# Shaping a minibinder against a plant protein phosphatase

The surface this binder covers belongs to a serine/threonine-protein phosphatase from flowering plants. It combines helices rich in leucine and methionine, an open strand edge beside a hydrophobic pocket, and a scattering of charged side chains.

Target sequence: DYLFLGDYVDRGQHSLETMSLLLALKVEYPQNVHLIRGNHEAADINALFGFRIECIERMGERDGIWTWHRMNRLFNWLPLAALIEKKIICMHGGIGRSINHVEQIENLQRPITMEAGSVVLMDLLWV

The 65-residue minibinder meets this surface with three helices and a short strand.

Starting design: MTYKELRAEVRRKARKLVKENLPEIAREIEEGRRRIRALGTDEEKEEEEVDEFGSFLIDWLERQR

Backbone model:
């Protein structure tokens, strides 16, 4: 298995290539490739930090904005954490005071935008 | 095109791209055991989004070469 811990975009000029390869891996090995959502996998953040601009510059305004929207729609469905061998929990941010049980992560209402986010979501993505 | 047909086509494109660009990762996955459980997702919805948008991005990436 492979576990990827987020921040796939905004880490250079090739976010589109990075995501294309990661999605190809996920398509080929859906049960063995796990993409955890990071704080940059949110529309407000990646609009500010360069991903939206990358899309527009490389694909044109219309196609770039469409791609940016579709990518962020995908991000809203990415898992927030992972368990390794039922023993080790992995997440992009951390466990804050709001999280006492794994079920709190499993019970978050999906899809998740930053507007709908709870204290649990803020901890997982930022702490 | 039906979703079933989309899945088959995107799987073929993904397999080719992975084997050409990420062969060591593919080998390690195929030799390994499943040990990870994802949390906080609807796996069916995630898979649908990955298949549909992944098909577009894989096509895009191939045009950049």

Every structure and outcome here comes from computation rather than measurement. Each round tests mutations on the parent, the best design so far. Mutations always refer to the binder.

## Round 1: A14F + A26D

Would you expect A14F + A26D to improve, impair or maintain binding?

Prediction: It likely impairs binding severely.

In the parent, A14 on helix 1 sits against target A24 and V27, while A26 on helix 2 touches target Y29. The mutant cannot be placed reliably, so its contacts are unknown. Phenylalanine may be too bulky, or aspartate too polar, for these close approaches.

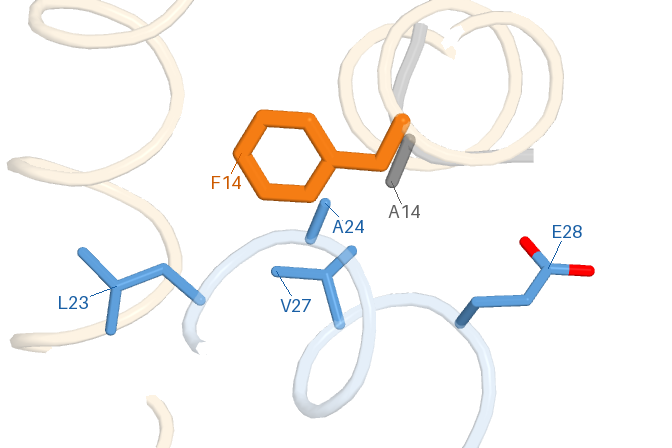
A14F beside target A24 and V27, with the old side chain gray, the new one orange and target residues blue. These views use one predicted model apiece and draw its polar contacts as dashes; some don't hold up in repeat predictions, and the text doesn't count them.

## Round 2: R34D + I58V

Does R34D + I58V make this a better binder?

Prediction: No, it is expected to be a far worse one.

The binder's loop residue R34 rests on target Q31, whereas aspartate only grazes target D1. On helix 3, V58 keeps isoleucine's contact with target A24. Elsewhere, binder R11 loses its salt bridge to target E28, and helix 3 loses some packing. Either mutation could be responsible.

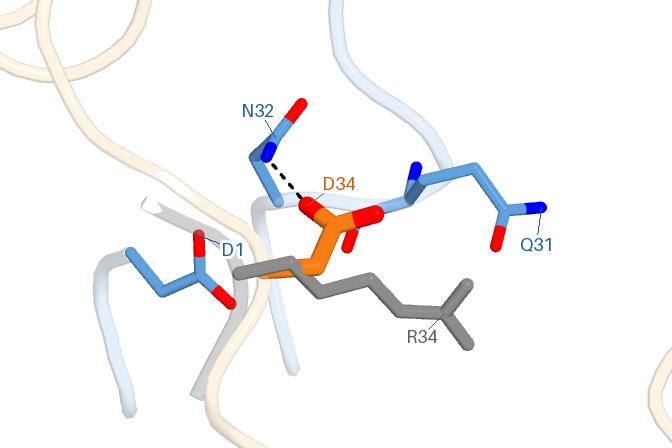
R34D with target D1, Q31 and N32.

## Round 3: R34P + L57A

What does R34P + L57A do to affinity for the target?

Prediction: It leaves computed affinity about unchanged, and the parent stays.

Proline only brushes the target. On helix 3, A57 keeps target S20 but gives up M19 and M71. Binder F53 picks up target L23 and L74, which may compensate for the missing leucine.

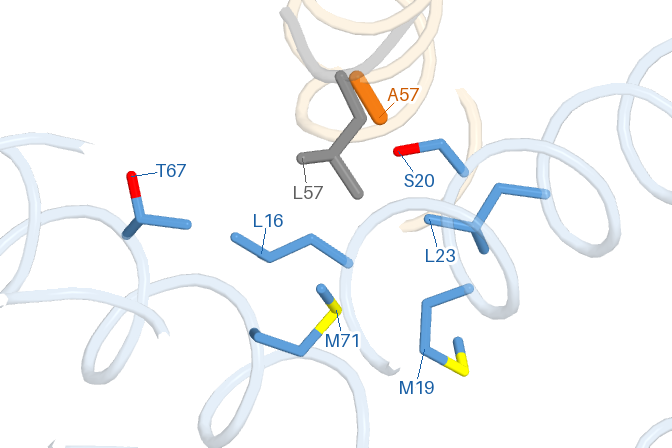
L57A with target M19, S20 and M71.

## Round 4: L39F + E46Y

How would L39F + E46Y change engagement with the target?

Prediction: It strengthens modelled engagement, and both mutations are carried forward.

On the binder's strand, F39 keeps the backbone hydrogen bonds to target L80 and A81 and reaches further into the pocket, adding I89 and I105. On helix 3, Y46 trades a salt bridge with target K26 for packing against K26, L74, W77, L78 and P79. Both rings plausibly cover more hydrophobic surface, though this round cannot separate their contributions.

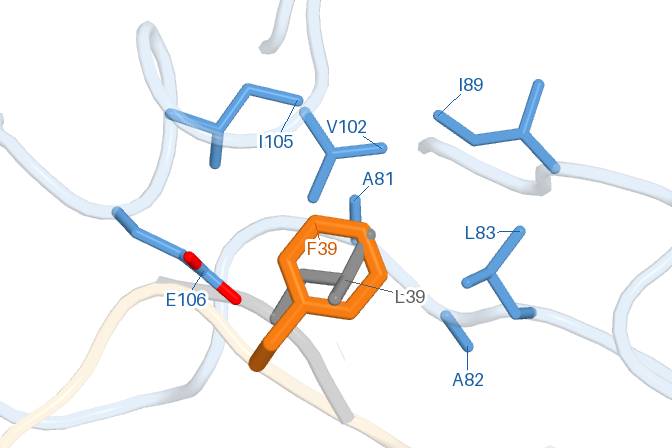
L39F among target L83, I89, V102 and I105.

## Round 5: R11I + E30I

Does the R11I + E30I variant enhance binding?

Prediction: No, it greatly reduces predicted binding.

In the parent, binder R11 lies against target V27, and binder E30 hydrogen-bonds to target Y29. Isoleucine's side chain cannot make that bond and has less reach than arginine's. Either loss could matter, but the mutant yields no dependable model of the complex.

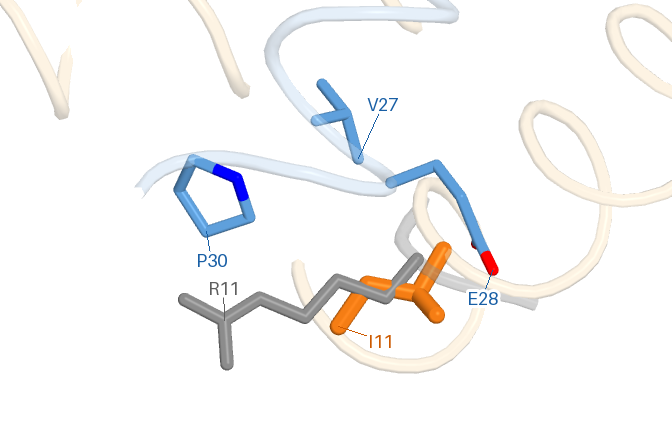
R11I with target V27, E28 and P30.

## Round 6: L17M + K45P

If L17M + K45P were made, would binding suffer?

Prediction: No, it is expected to hold roughly steady. The parent stays.

Binder M17 covers target L21 and A24 as leucine does, and P45 still touches target W77. Proline can strain a helix, and binder F39 and T41 lose hydrogen bonds, but a new salt bridge from binder E43 to target R110 may offset this.

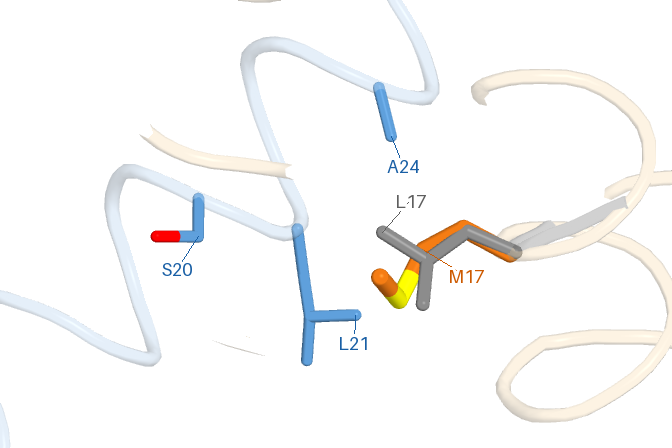
L17M with target S20, L21 and A24.

## Round 7: A38I + D42A

Is A38I + D42A likely to improve, impair or maintain binding?

Prediction: It likely impairs binding.

Binder strand position 38 still touches target H34 and P79, and loop position 42 still touches target W77. The contacts do not explain the decline.

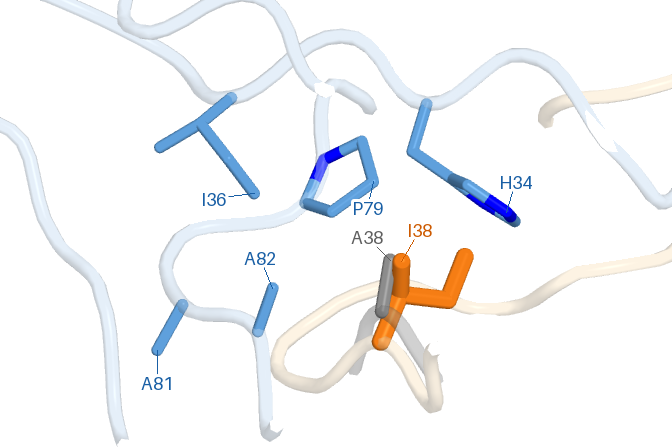
A38I with target H34 and P79.

## Round 8: E47Q + L61F

Does E47Q + L61F make a better binder?

Prediction: Yes, in the model it does, and both mutations join the parent.

On helix 3, F61 meets target E17, S20 and L21, as leucine does, perhaps covering them more fully with its ring. Position 47 goes from no stable contact to skimming target K26, V27 and P30. Binder R7 also gains a hydrogen bond to the backbone of target V27. Neither mutation can be credited alone.

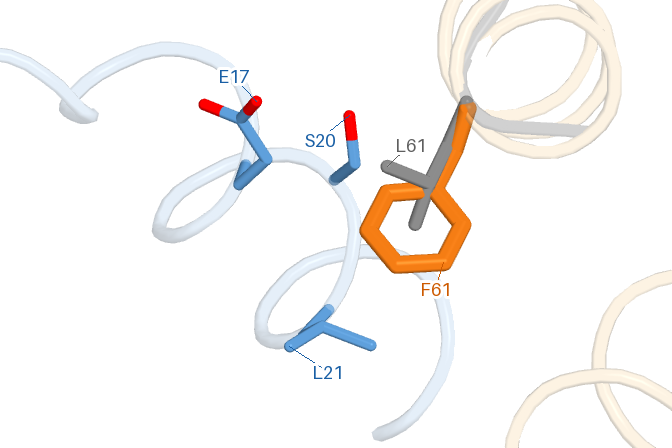
L61F with target E17, S20 and L21.

## Round 9: R34N + Y46L

What happens to affinity with R34N + Y46L?

Prediction: Computed affinity falls.

Binder N34 stays engaged, touching target D1 and hydrogen-bonding to the backbone of Q31. Binder L46 keeps target W77 and L78 but loses K26, L74 and P79. This broad patch may need a ring to span it, although the loop mutation could also contribute.

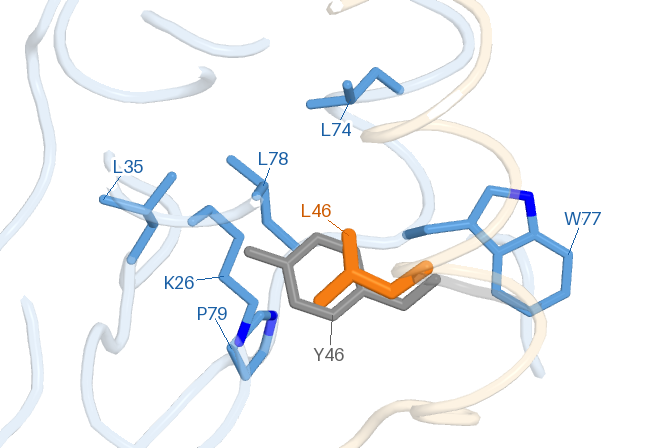
Y46L with target K26, L74, W77, L78 and P79.

## Round 10: E28K + F39L

How does E28K + F39L affect engagement with the target?

Prediction: Modelled engagement is about the same, so the parent is kept.

Binder E28 hydrogen-bonds to target Y2, which lysine hardly reaches. Binder L39 loses target A82 and the backbone bond to L80, but still sits against L83, V102 and I105. Leucine appears adequate for the pocket in this combination.

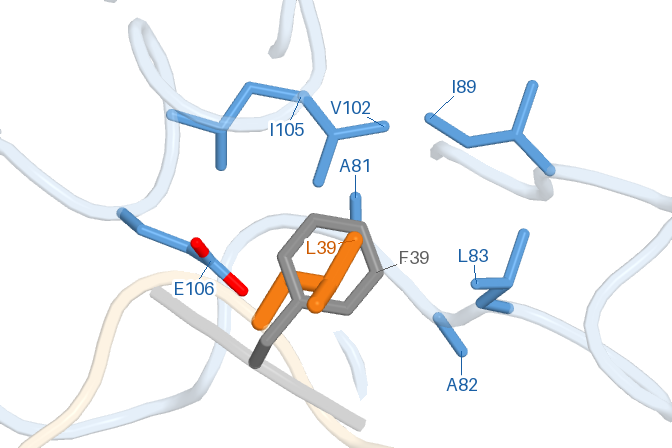
F39L with target A81, L83, V102 and I105.

## Round 11: E28D + F39L

Does the E28D + F39L variant enhance binding?

Prediction: No, it reduces predicted binding.

Binder D28 keeps the hydrogen bond to target Y2, while L39 keeps its backbone bonds but loses target I105. Round 10 shares F39L, so the difference between the two points to aspartate versus lysine at position 28. The contacts offer no clear reason, and preserving a hydrogen bond is evidently no guarantee.

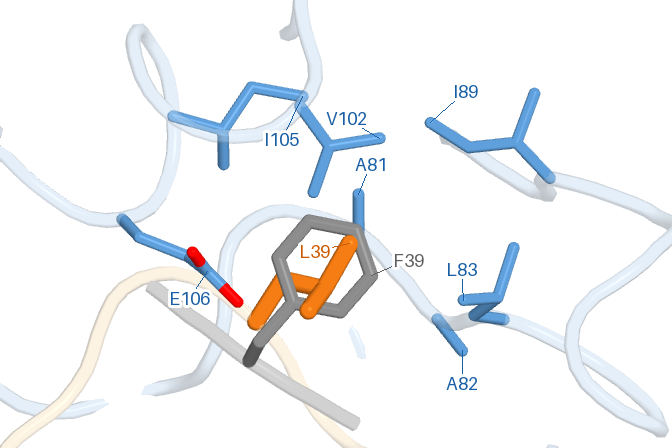
F39L with target A82, L83, I105 and E106.

## Round 12: L17D + K19L

Would binding suffer under L17D + K19L?

Prediction: Yes, it is expected to suffer badly.

On helix 1, L17 lies against target L21, whereas aspartate loses that contact and only grazes A24. Binder position 19 has no lasting contact either way. A charge beside hydrophobic surface is the likelier culprit, which fits the tolerance of methionine in round 6.

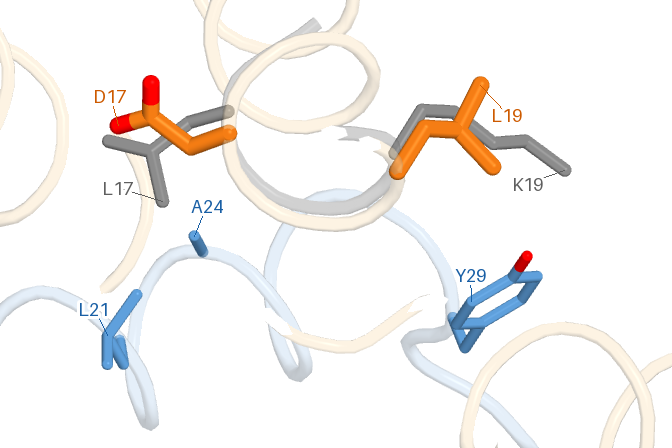
L17D + K19L with target L21, A24 and Y29.

## Round 13: N21E + K45R

Should N21E + K45R improve, impair or maintain binding?

Prediction: It likely improves binding, and the variant becomes the parent.

Binder E21, at the end of helix 1, still touches target L21, and R45 on helix 3 still touches target W77. The contacts leave the gain unexplained. Glutamate may favor the helix, or arginine's flat, charged tip may suit the tryptophan ring.

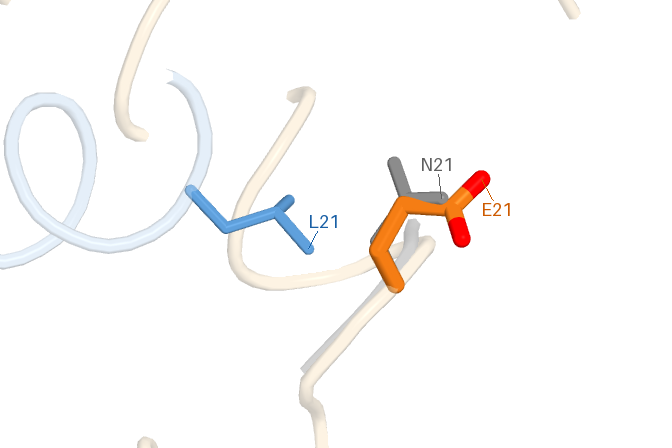
N21E beside target L21.

## Round 14: L22Y + F39W

Is the binder any better with L22Y + F39W?

Prediction: No, it is modelled as worse.

The binder's loop residue Y22 retains target L21 and L25. W39 adds a hydrogen bond to target E106 but loses I105 and the backbone bond to L80, while binder T41 lets go of target W77 and P79. Tryptophan may be large enough to disturb the strand and the loop after it, though Y22 could share the blame.

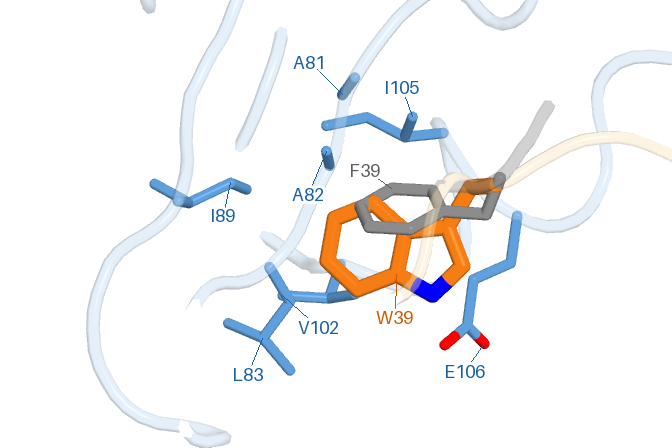
F39W with target A81, I89, I105 and E106.

## Round 15: A14V + E49V

What does A14V + E49V do to affinity?

Prediction: It lowers computed affinity sharply.

On helix 3, E49 forms salt bridges with target R70 and R73. Valine forfeits both, touching target L74 and W77. V14 keeps target A24 and V27, but its helix 1 neighbors R11, L17 and E21 lose packing. Lost charge pairing and crowding of helix 1 are both plausible causes.

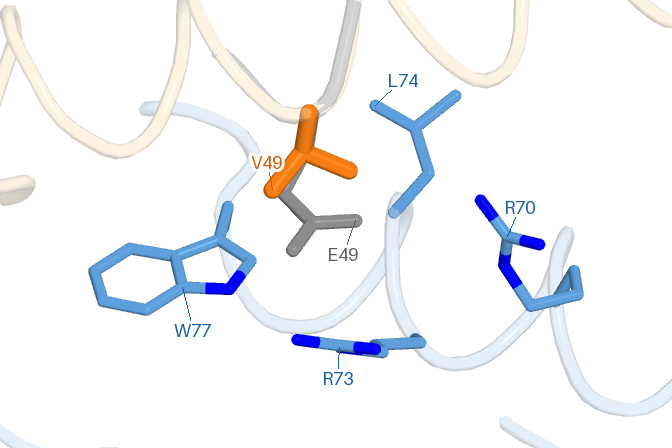
E49V with target R70, R73, L74 and W77.

## Round 16: A14Q + F53Y

How would A14Q + F53Y alter engagement?

Prediction: It greatly weakens modelled engagement.

In the parent, A14 fits against target A24 and V27, and F53 on helix 3 against target T67, R70 and M71. No trustworthy bound arrangement emerges for the mutant. This is another enlargement of A14, suggesting limited room, but burying tyrosine's hydroxyl could also be costly.

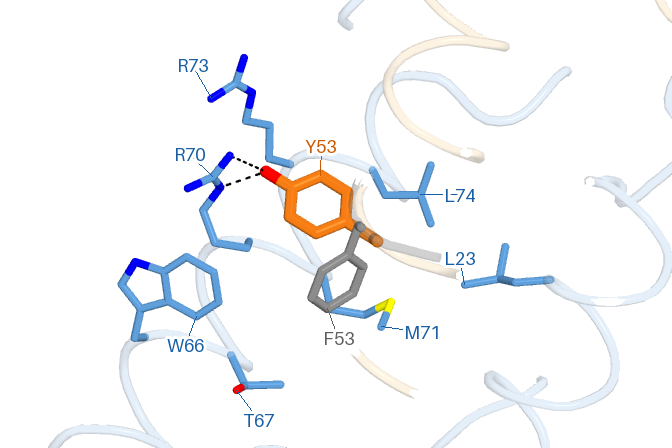
F53Y with target T67, R70 and M71.

## Round 17: A38I + F61T

Does A38I + F61T enhance binding?

Prediction: No, predicted binding drops steeply.

Binder T61 hydrogen-bonds to target S20 but gives up the ring's contacts with E17 and L21. I38 keeps target H34 and P79, while neighboring F39 loses target I89 and I105. Thinner packing at both sites may explain the drop.

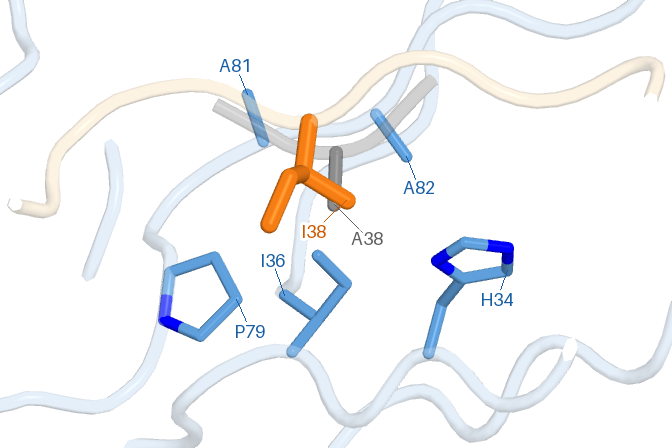
A38I with target H34, P79 and A81.

## Round 18: Y46F + I58V

If Y46F + I58V were made, would binding suffer?

Prediction: Yes, it is expected to suffer.

Both helix 3 positions keep their target partners, though binder A38 loses target H34. The contacts say little about why. I58V also accompanies the decline in round 2, but a role for tyrosine's hydroxyl cannot be excluded.

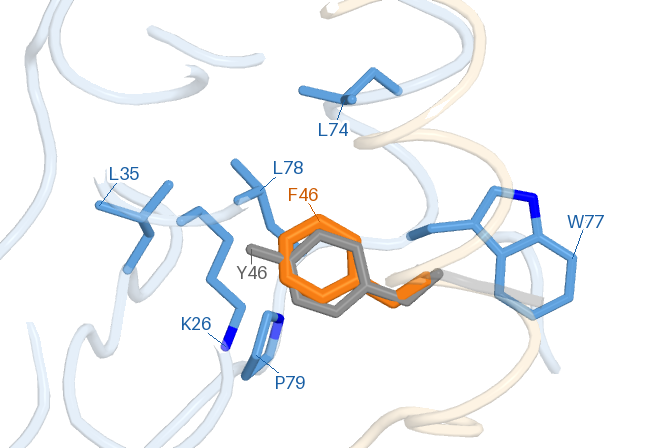
Y46F with target K26, W77 and P79.

## What this target wants from a binder

The best design comes from round 13 and carries L39F + E46Y + E47Q + L61F + N21E + K45R. It is predicted to bind far better than the start, with a confidently modelled interface.

Final design: MTYKELRAEVRRKARKLVKEELPEIAREIEEGRRRIRAFGTDEERYQEEVDEFGSFLIDWFERQR

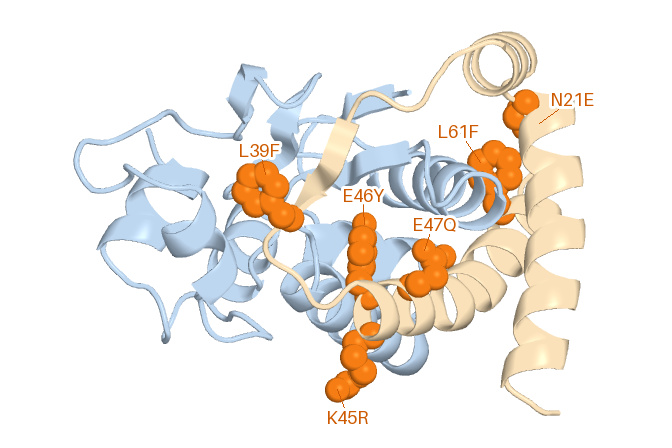
The final complex, with the target pale blue, the binder pale orange and side chains that differ from the start as orange spheres.

The predictions favor a binder strand paired with the target's strand edge, with phenylalanine at 39 in the pocket by target V102 and I105. Leucine sometimes suffices there. On helix 3, they favor tyrosine at 46 across the patch around target W77, phenylalanine at 61 by target L21, and glutamate at 49 facing target R70 and R73. Binder F53, F56 and W60 add aromatic packing. The favored designs also keep a small residue at 14 and a hydrophobic one at 17, and gain from E21 and R45 together.

The predictions argue against enlarging binder A14 or A38, placing aspartate at 17 or tryptophan at 39, and shrinking Y46, I58 or F61. Because every mutation is tested with a partner, these preferences remain inferences.